# A nanobody against a STAS domain-containing protein from Pseudoalteromonas

Target sequence: MSECFKFPAELTIYEVQDVHTELIAFLAGKTEVALDLSLVEELDSAGIQLAIWLVNYCRNTGVQIGTLALSDLLTARLSLLNVALTDPTTSEP

Starting nanobody, numbered sequentially along its chain: QLQLVESGGGLVQAGGSMRLSCAASRNLDNYVWGWHRQAPGKQRELVAKIHRTGIGYADSVKGRFTISRDNTKNTVYLQMNSLKVEDTAVYYCAAFNVYTIAHYWGQGTQVTVSS

The structures and binding effects described here, however plausible, are computed rather than measured.

## CDR3 and CDR2 at the target surface

The binder bearing Ile101 to Thr is predicted to stick to the target far better than the starting design. In CDR3, Ile101 rests against target Asn56, whereas Thr only grazes target Trp53. Elsewhere, binder Leu46 reaches target Thr31, and binder Lys49 gains contact with target Val63 and a hydrogen bond to the Ala28 backbone. A smaller, more polar side chain may let the whole binder settle better. This variant becomes the incumbent, the design on which further edits are made.

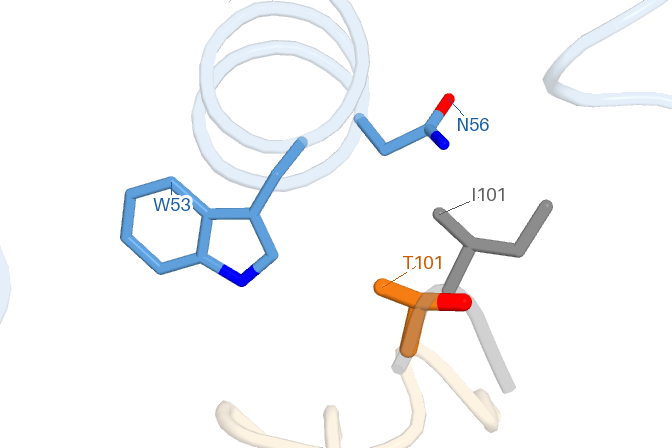
Ile101 to Thr near target Trp53 and Asn56, with the old side chain gray, the new one orange and target residues blue. Only one of the repeated predictions is pictured each time, with dashes for its possible hydrogen bonds; some don't hold up in repeat predictions, and the text doesn't count them.

Introduced into the incumbent, Lys49 to Arg and Gly54 to Arg produce a large predicted loss in binding. In CDR2, Lys49 donates hydrogen bonds to the backbone of target Leu27, Ala28 and Lys30, while Gly54 skims the same loop. The variant cannot be placed reliably. Two bulky cations may crowd this loop, but neither can be blamed alone.

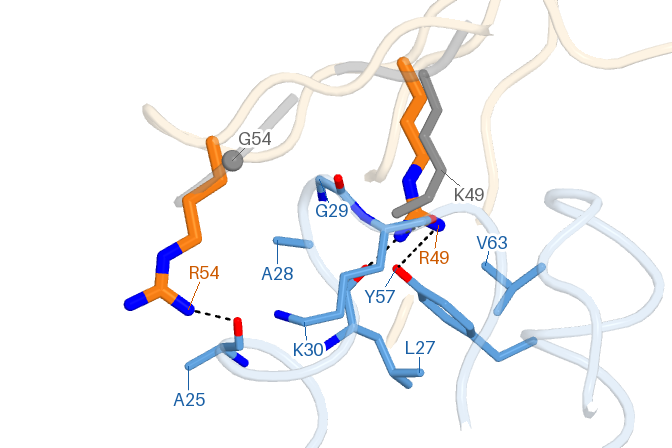
Lys49 to Arg and Gly54 to Arg beside target Leu27 through Lys30.

With Gly54 to Thr and Ile55 to Thr, computed affinity increases. Binder Thr54 sits against target Ala28, which glycine only brushed, while position 55 stays marginal and binder Lys49 loses its bond to Ala28. The added packing is a plausible cause, though the edits are not separated. Both are carried forward.

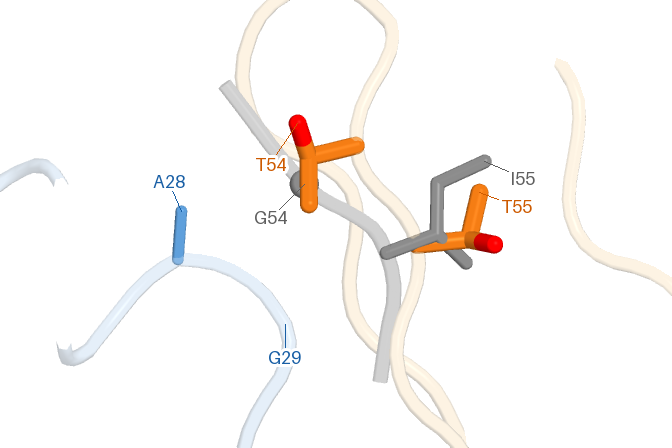
Gly54 to Thr and Ile55 to Thr beside target Ala28 and Gly29.

The complex with the binder bearing Thr101 to Val is predicted to be far looser. Val presses more fully on target Trp53, but the binder shifts: its His36 leaves target Thr61, its Leu46 leaves target Thr31, and its Lys49 loses the bond to target Leu27. Val resembles Thr with a methyl replacing the hydroxyl. Since Ile also fares poorly, polarity seems to matter here beyond size.

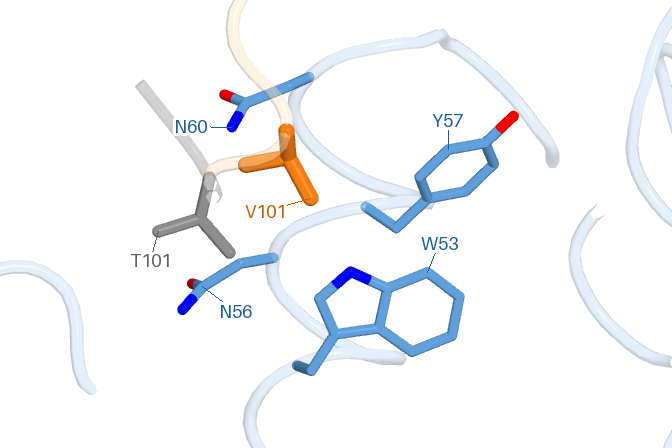
Thr101 to Val among target Trp53, Asn56, Tyr57 and Asn60.

Arg52 to Gly with Val98 to Leu is expected to weaken binding. Binder position 52 makes no lasting contact either way. Leu98 still lies against target Ile24 and Tyr57, and its backbone still bonds to Trp53, but the bond to target His20 disappears. The longer side chain may displace the CDR3 backbone, although an indirect effect of Gly52 remains possible.

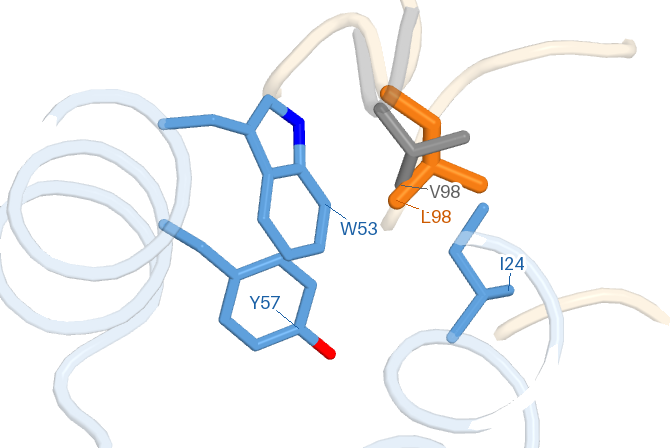
Val98 to Leu among target Ile24, Trp53 and Tyr57.

For Phe96 to Leu, predicted affinity worsens sharply. The binder's ring spans Asn56, Tyr57, Asn60 and Thr61 on a target helix, and Leu no longer reaches Asn56. Binder Thr101 picks up contacts with that helix, but hydrogen bonds from binder Lys49 to target Tyr57 and from binder Val98 to target His20 are lost. A broad, flat ring probably helps seat the surrounding interface.

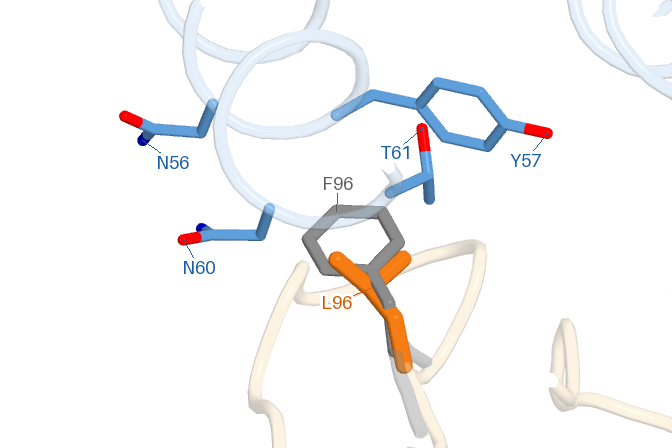
Phe96 to Leu against target Asn56, Tyr57, Asn60 and Thr61.

## Around the target loop from Ala28 to Thr31

The binder bearing Gly56 to Gln is modelled as holding the target far less well than the incumbent. Gly56 lightly touches target Gly29 and Thr31, and with Gln no dependable arrangement emerges. There may be too little room for a long side chain.

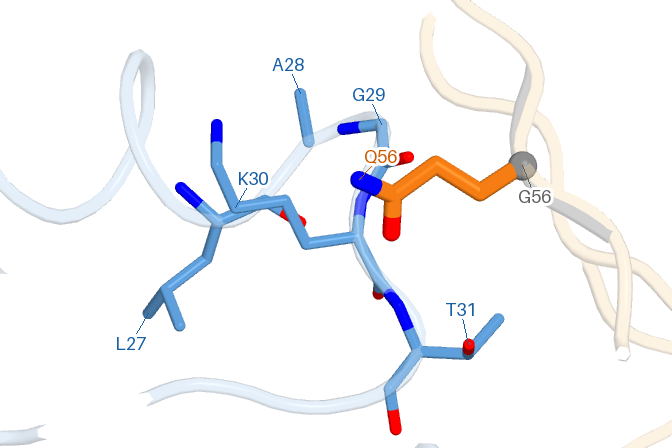
Gly56 to Gln, laid onto the incumbent's pose, beside target Leu27 through Thr31.

Introducing His51 to Tyr and His103 to Leu produces a predicted gain in binding. Binder Tyr51 lies against target Ile24 and Ala28, which His scarcely reached, and a larger ring plausibly suits this nonpolar patch. In CDR3, Leu103 keeps the contact with target Asn60.

Binder Lys49 also trades its bond to target Leu27 for packing and a backbone bond at target Thr61, while binder His36 and Leu46 lose touch with target Thr61 and Thr31, respectively. Neither edit can take sole credit, and both enter the incumbent.

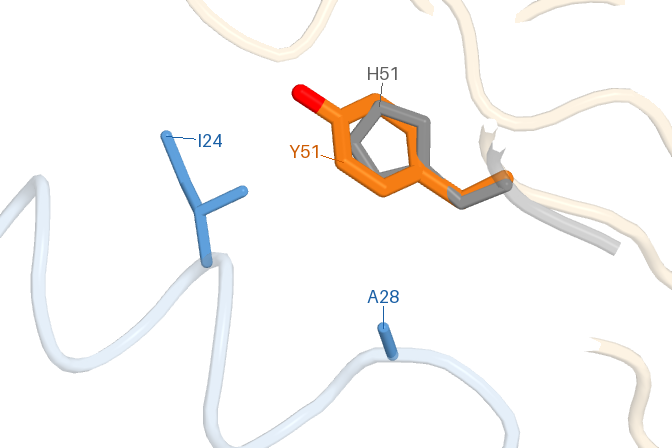
His51 to Tyr beside target Ile24 and Ala28.

With Thr54 to Ile and Gly56 to Ala, computed affinity roughly matches the incumbent's. Ile meets target Ala28 as Thr does, and Ala adds contact with target Gly29 and Lys30. Binder Lys49 regains its bond to target Leu27 but comes off Gly29, so the changes may offset one another. Neither edit is kept.

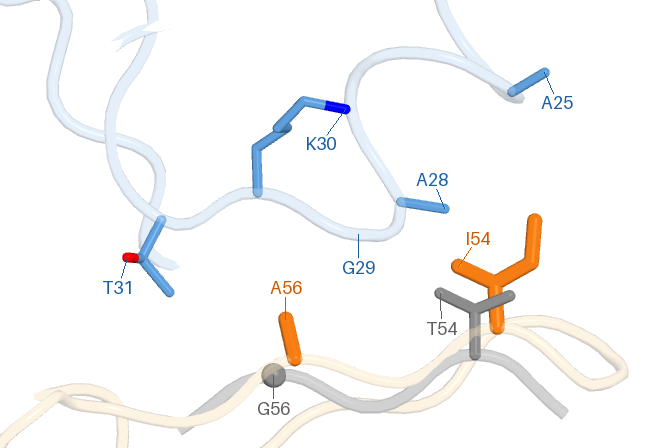
Thr54 to Ile and Gly56 to Ala beside target Ala28 through Thr31.

The modelled complex with Thr54 to His is about as tight as the incumbent's. His also rests on target Ala28, suggesting that this contact accepts quite different side chains. Thr stays.

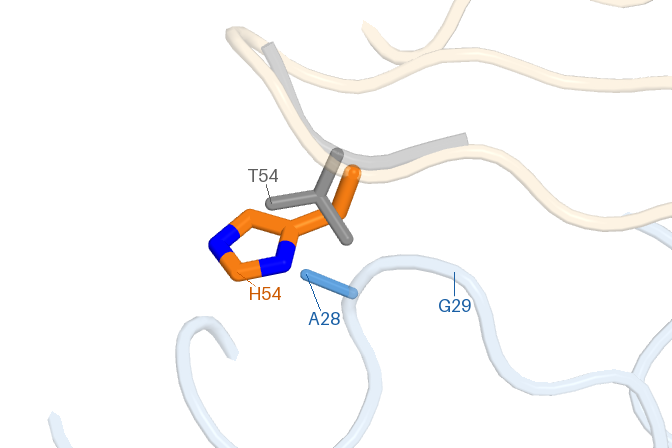
Thr54 to His beside target Ala28 and Gly29.

Gly56 to Ala with Asn97 to Asp is expected to leave binding essentially unchanged. Ala again meets target Gly29 and Lys30, with the same exchange of contacts at binder Lys49. Binder position 97 has no persistent partner on the target, which may explain why a new charge is tolerated. The incumbent stands.

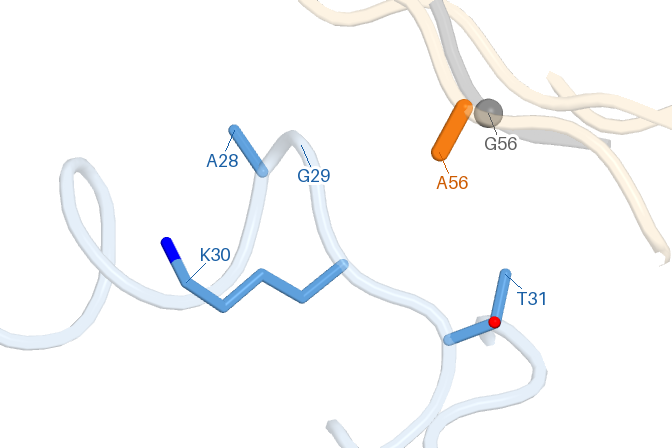
Gly56 to Ala beside target Ala28, Gly29, Lys30 and Thr31.

For Lys49 to Pro, predicted affinity worsens. Lys lies along target Gly29, Lys30 and Thr61 and bonds to the backbone of the latter two. Pro touches target Gly29 and Thr31 but cannot donate a hydrogen bond. New contacts from binder Leu46 to target Thr31 and Val63 apparently fail to compensate.

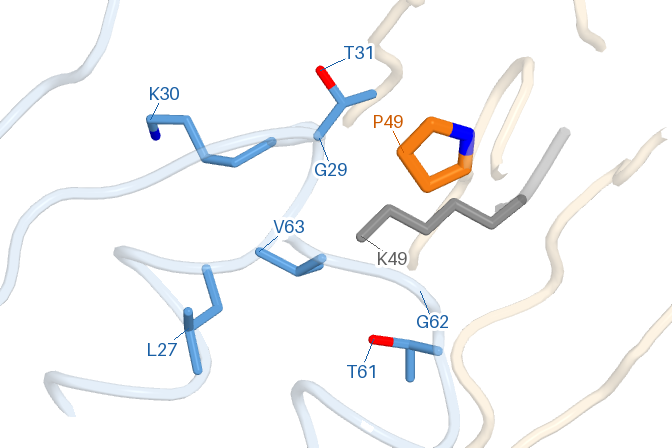
Lys49 to Pro among target Gly29, Lys30, Thr31 and Thr61.

The binder bearing Gly56 to Ala alone is predicted to stick about as well as the incumbent. The methyl meets target Gly29 and Lys30, binder Lys49 again swaps target Gly29 for Leu27, and binder Leu46 reaches target Thr61. Extra contact need not bring a benefit, and Gly is retained.

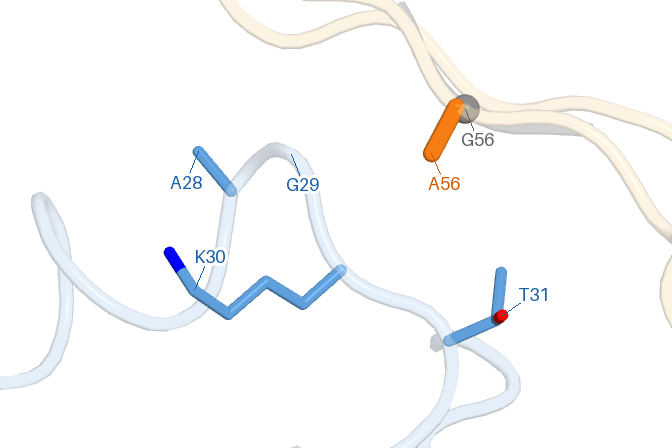
Gly56 to Ala near the target loop from Ala28 to Thr31.

Placed in the incumbent, Lys49 to Leu and Tyr99 to Met produce a large computed loss in binding. Leu49 keeps only target Gly29 and forfeits both hydrogen bonds. Met99 keeps target His20 but loses Ile24, and the binder moves on the target. Weakening CDR2 and CDR3 contacts together may account for the size of the loss.

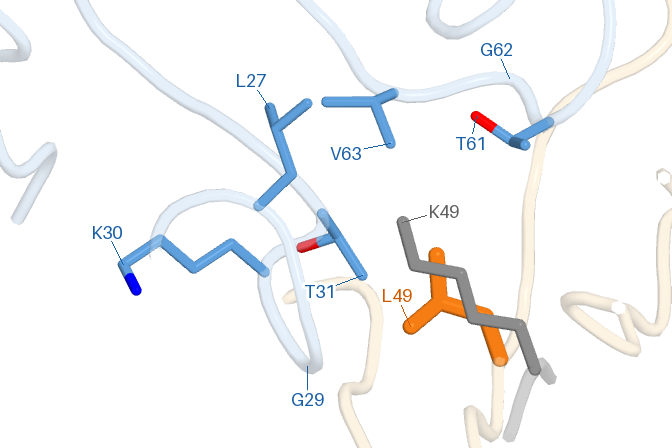
Lys49 to Leu among target Gly29, Lys30 and Thr61.

With Lys49 to Ile and Tyr57 to Val on the binder, predicted affinity falls steeply. The binder's Tyr57 only brushes target Thr31, and the variant has no trustworthy placement from which to read contacts. Ile lacks the amine that bonds to the target backbone, a likely cause, but Val57 may contribute.

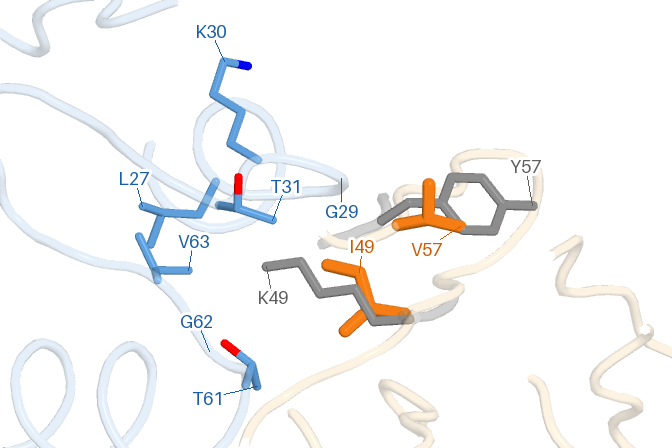
Lys49 to Ile and Tyr57 to Val, laid onto the incumbent's pose, near target Lys30, Thr31 and Thr61.

## The target helix from Trp53 to Thr61

The complex with the binder bearing Phe96 to His is predicted to be looser. His retains target Tyr57, Asn60 and Thr61 and adds a hydrogen bond to Asn60, but, like Leu, misses Asn56. Binder Val98 gains target Tyr57, while binder Lys49 and Tyr99 lose packing against target Thr61 and His20, respectively. The new bond seems not to replace the coverage of the larger ring, and Phe stays.

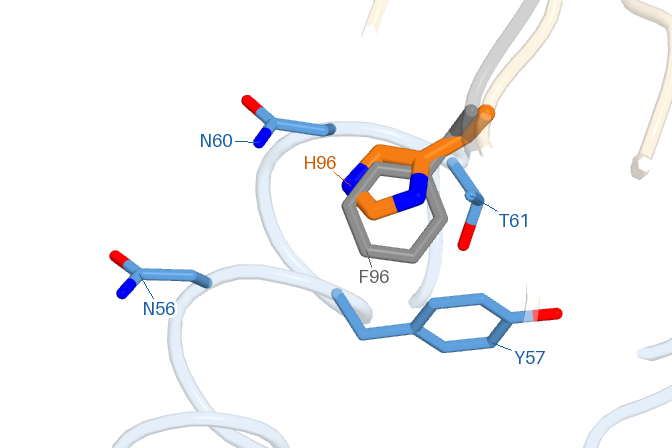
Phe96 to His against target Asn56, Tyr57, Asn60 and Thr61.

## The whole interface

The best design overall carries His51 to Tyr, Gly54 to Thr, Ile55 to Thr, Ile101 to Thr and His103 to Leu. Its interface is modelled with confidence, and it is predicted to bind far better than the start.

Final sequence: QLQLVESGGGLVQAGGSMRLSCAASRNLDNYVWGWHRQAPGKQRELVAKIYRTTTGYADSVKGRFTISRDNTKNTVYLQMNSLKVEDTAVYYCAAFNVYTTALYWGQGTQVTVSS

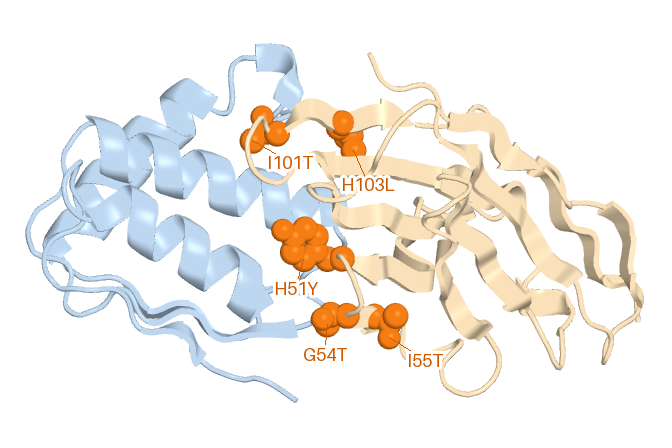
The final complex, with the target pale blue, the binder pale orange and side chains that differ from the start as orange spheres.

Against the target's helices, the predictions favor a broad aromatic ring at binder position 96 and a small, polar Thr at 101. They also favor retaining binder Val98, whose backbone bonds to target His20 and Trp53, and binder Tyr99, which covers target His20 and Ile24. Binder Tyr51 and Leu103 are favored as a pair, as are Thr54 and Thr55.

Along the target's loop, the predictions favor binder Lys49, a long hydrogen-bond donor that reaches the target backbone. Binder position 54 accepts Thr, Ile or His, while 56 suits Gly or Ala. They argue against replacing Lys49, putting a long side chain such as Gln at 56, shrinking Phe96, or using nonpolar Ile or Val at 101.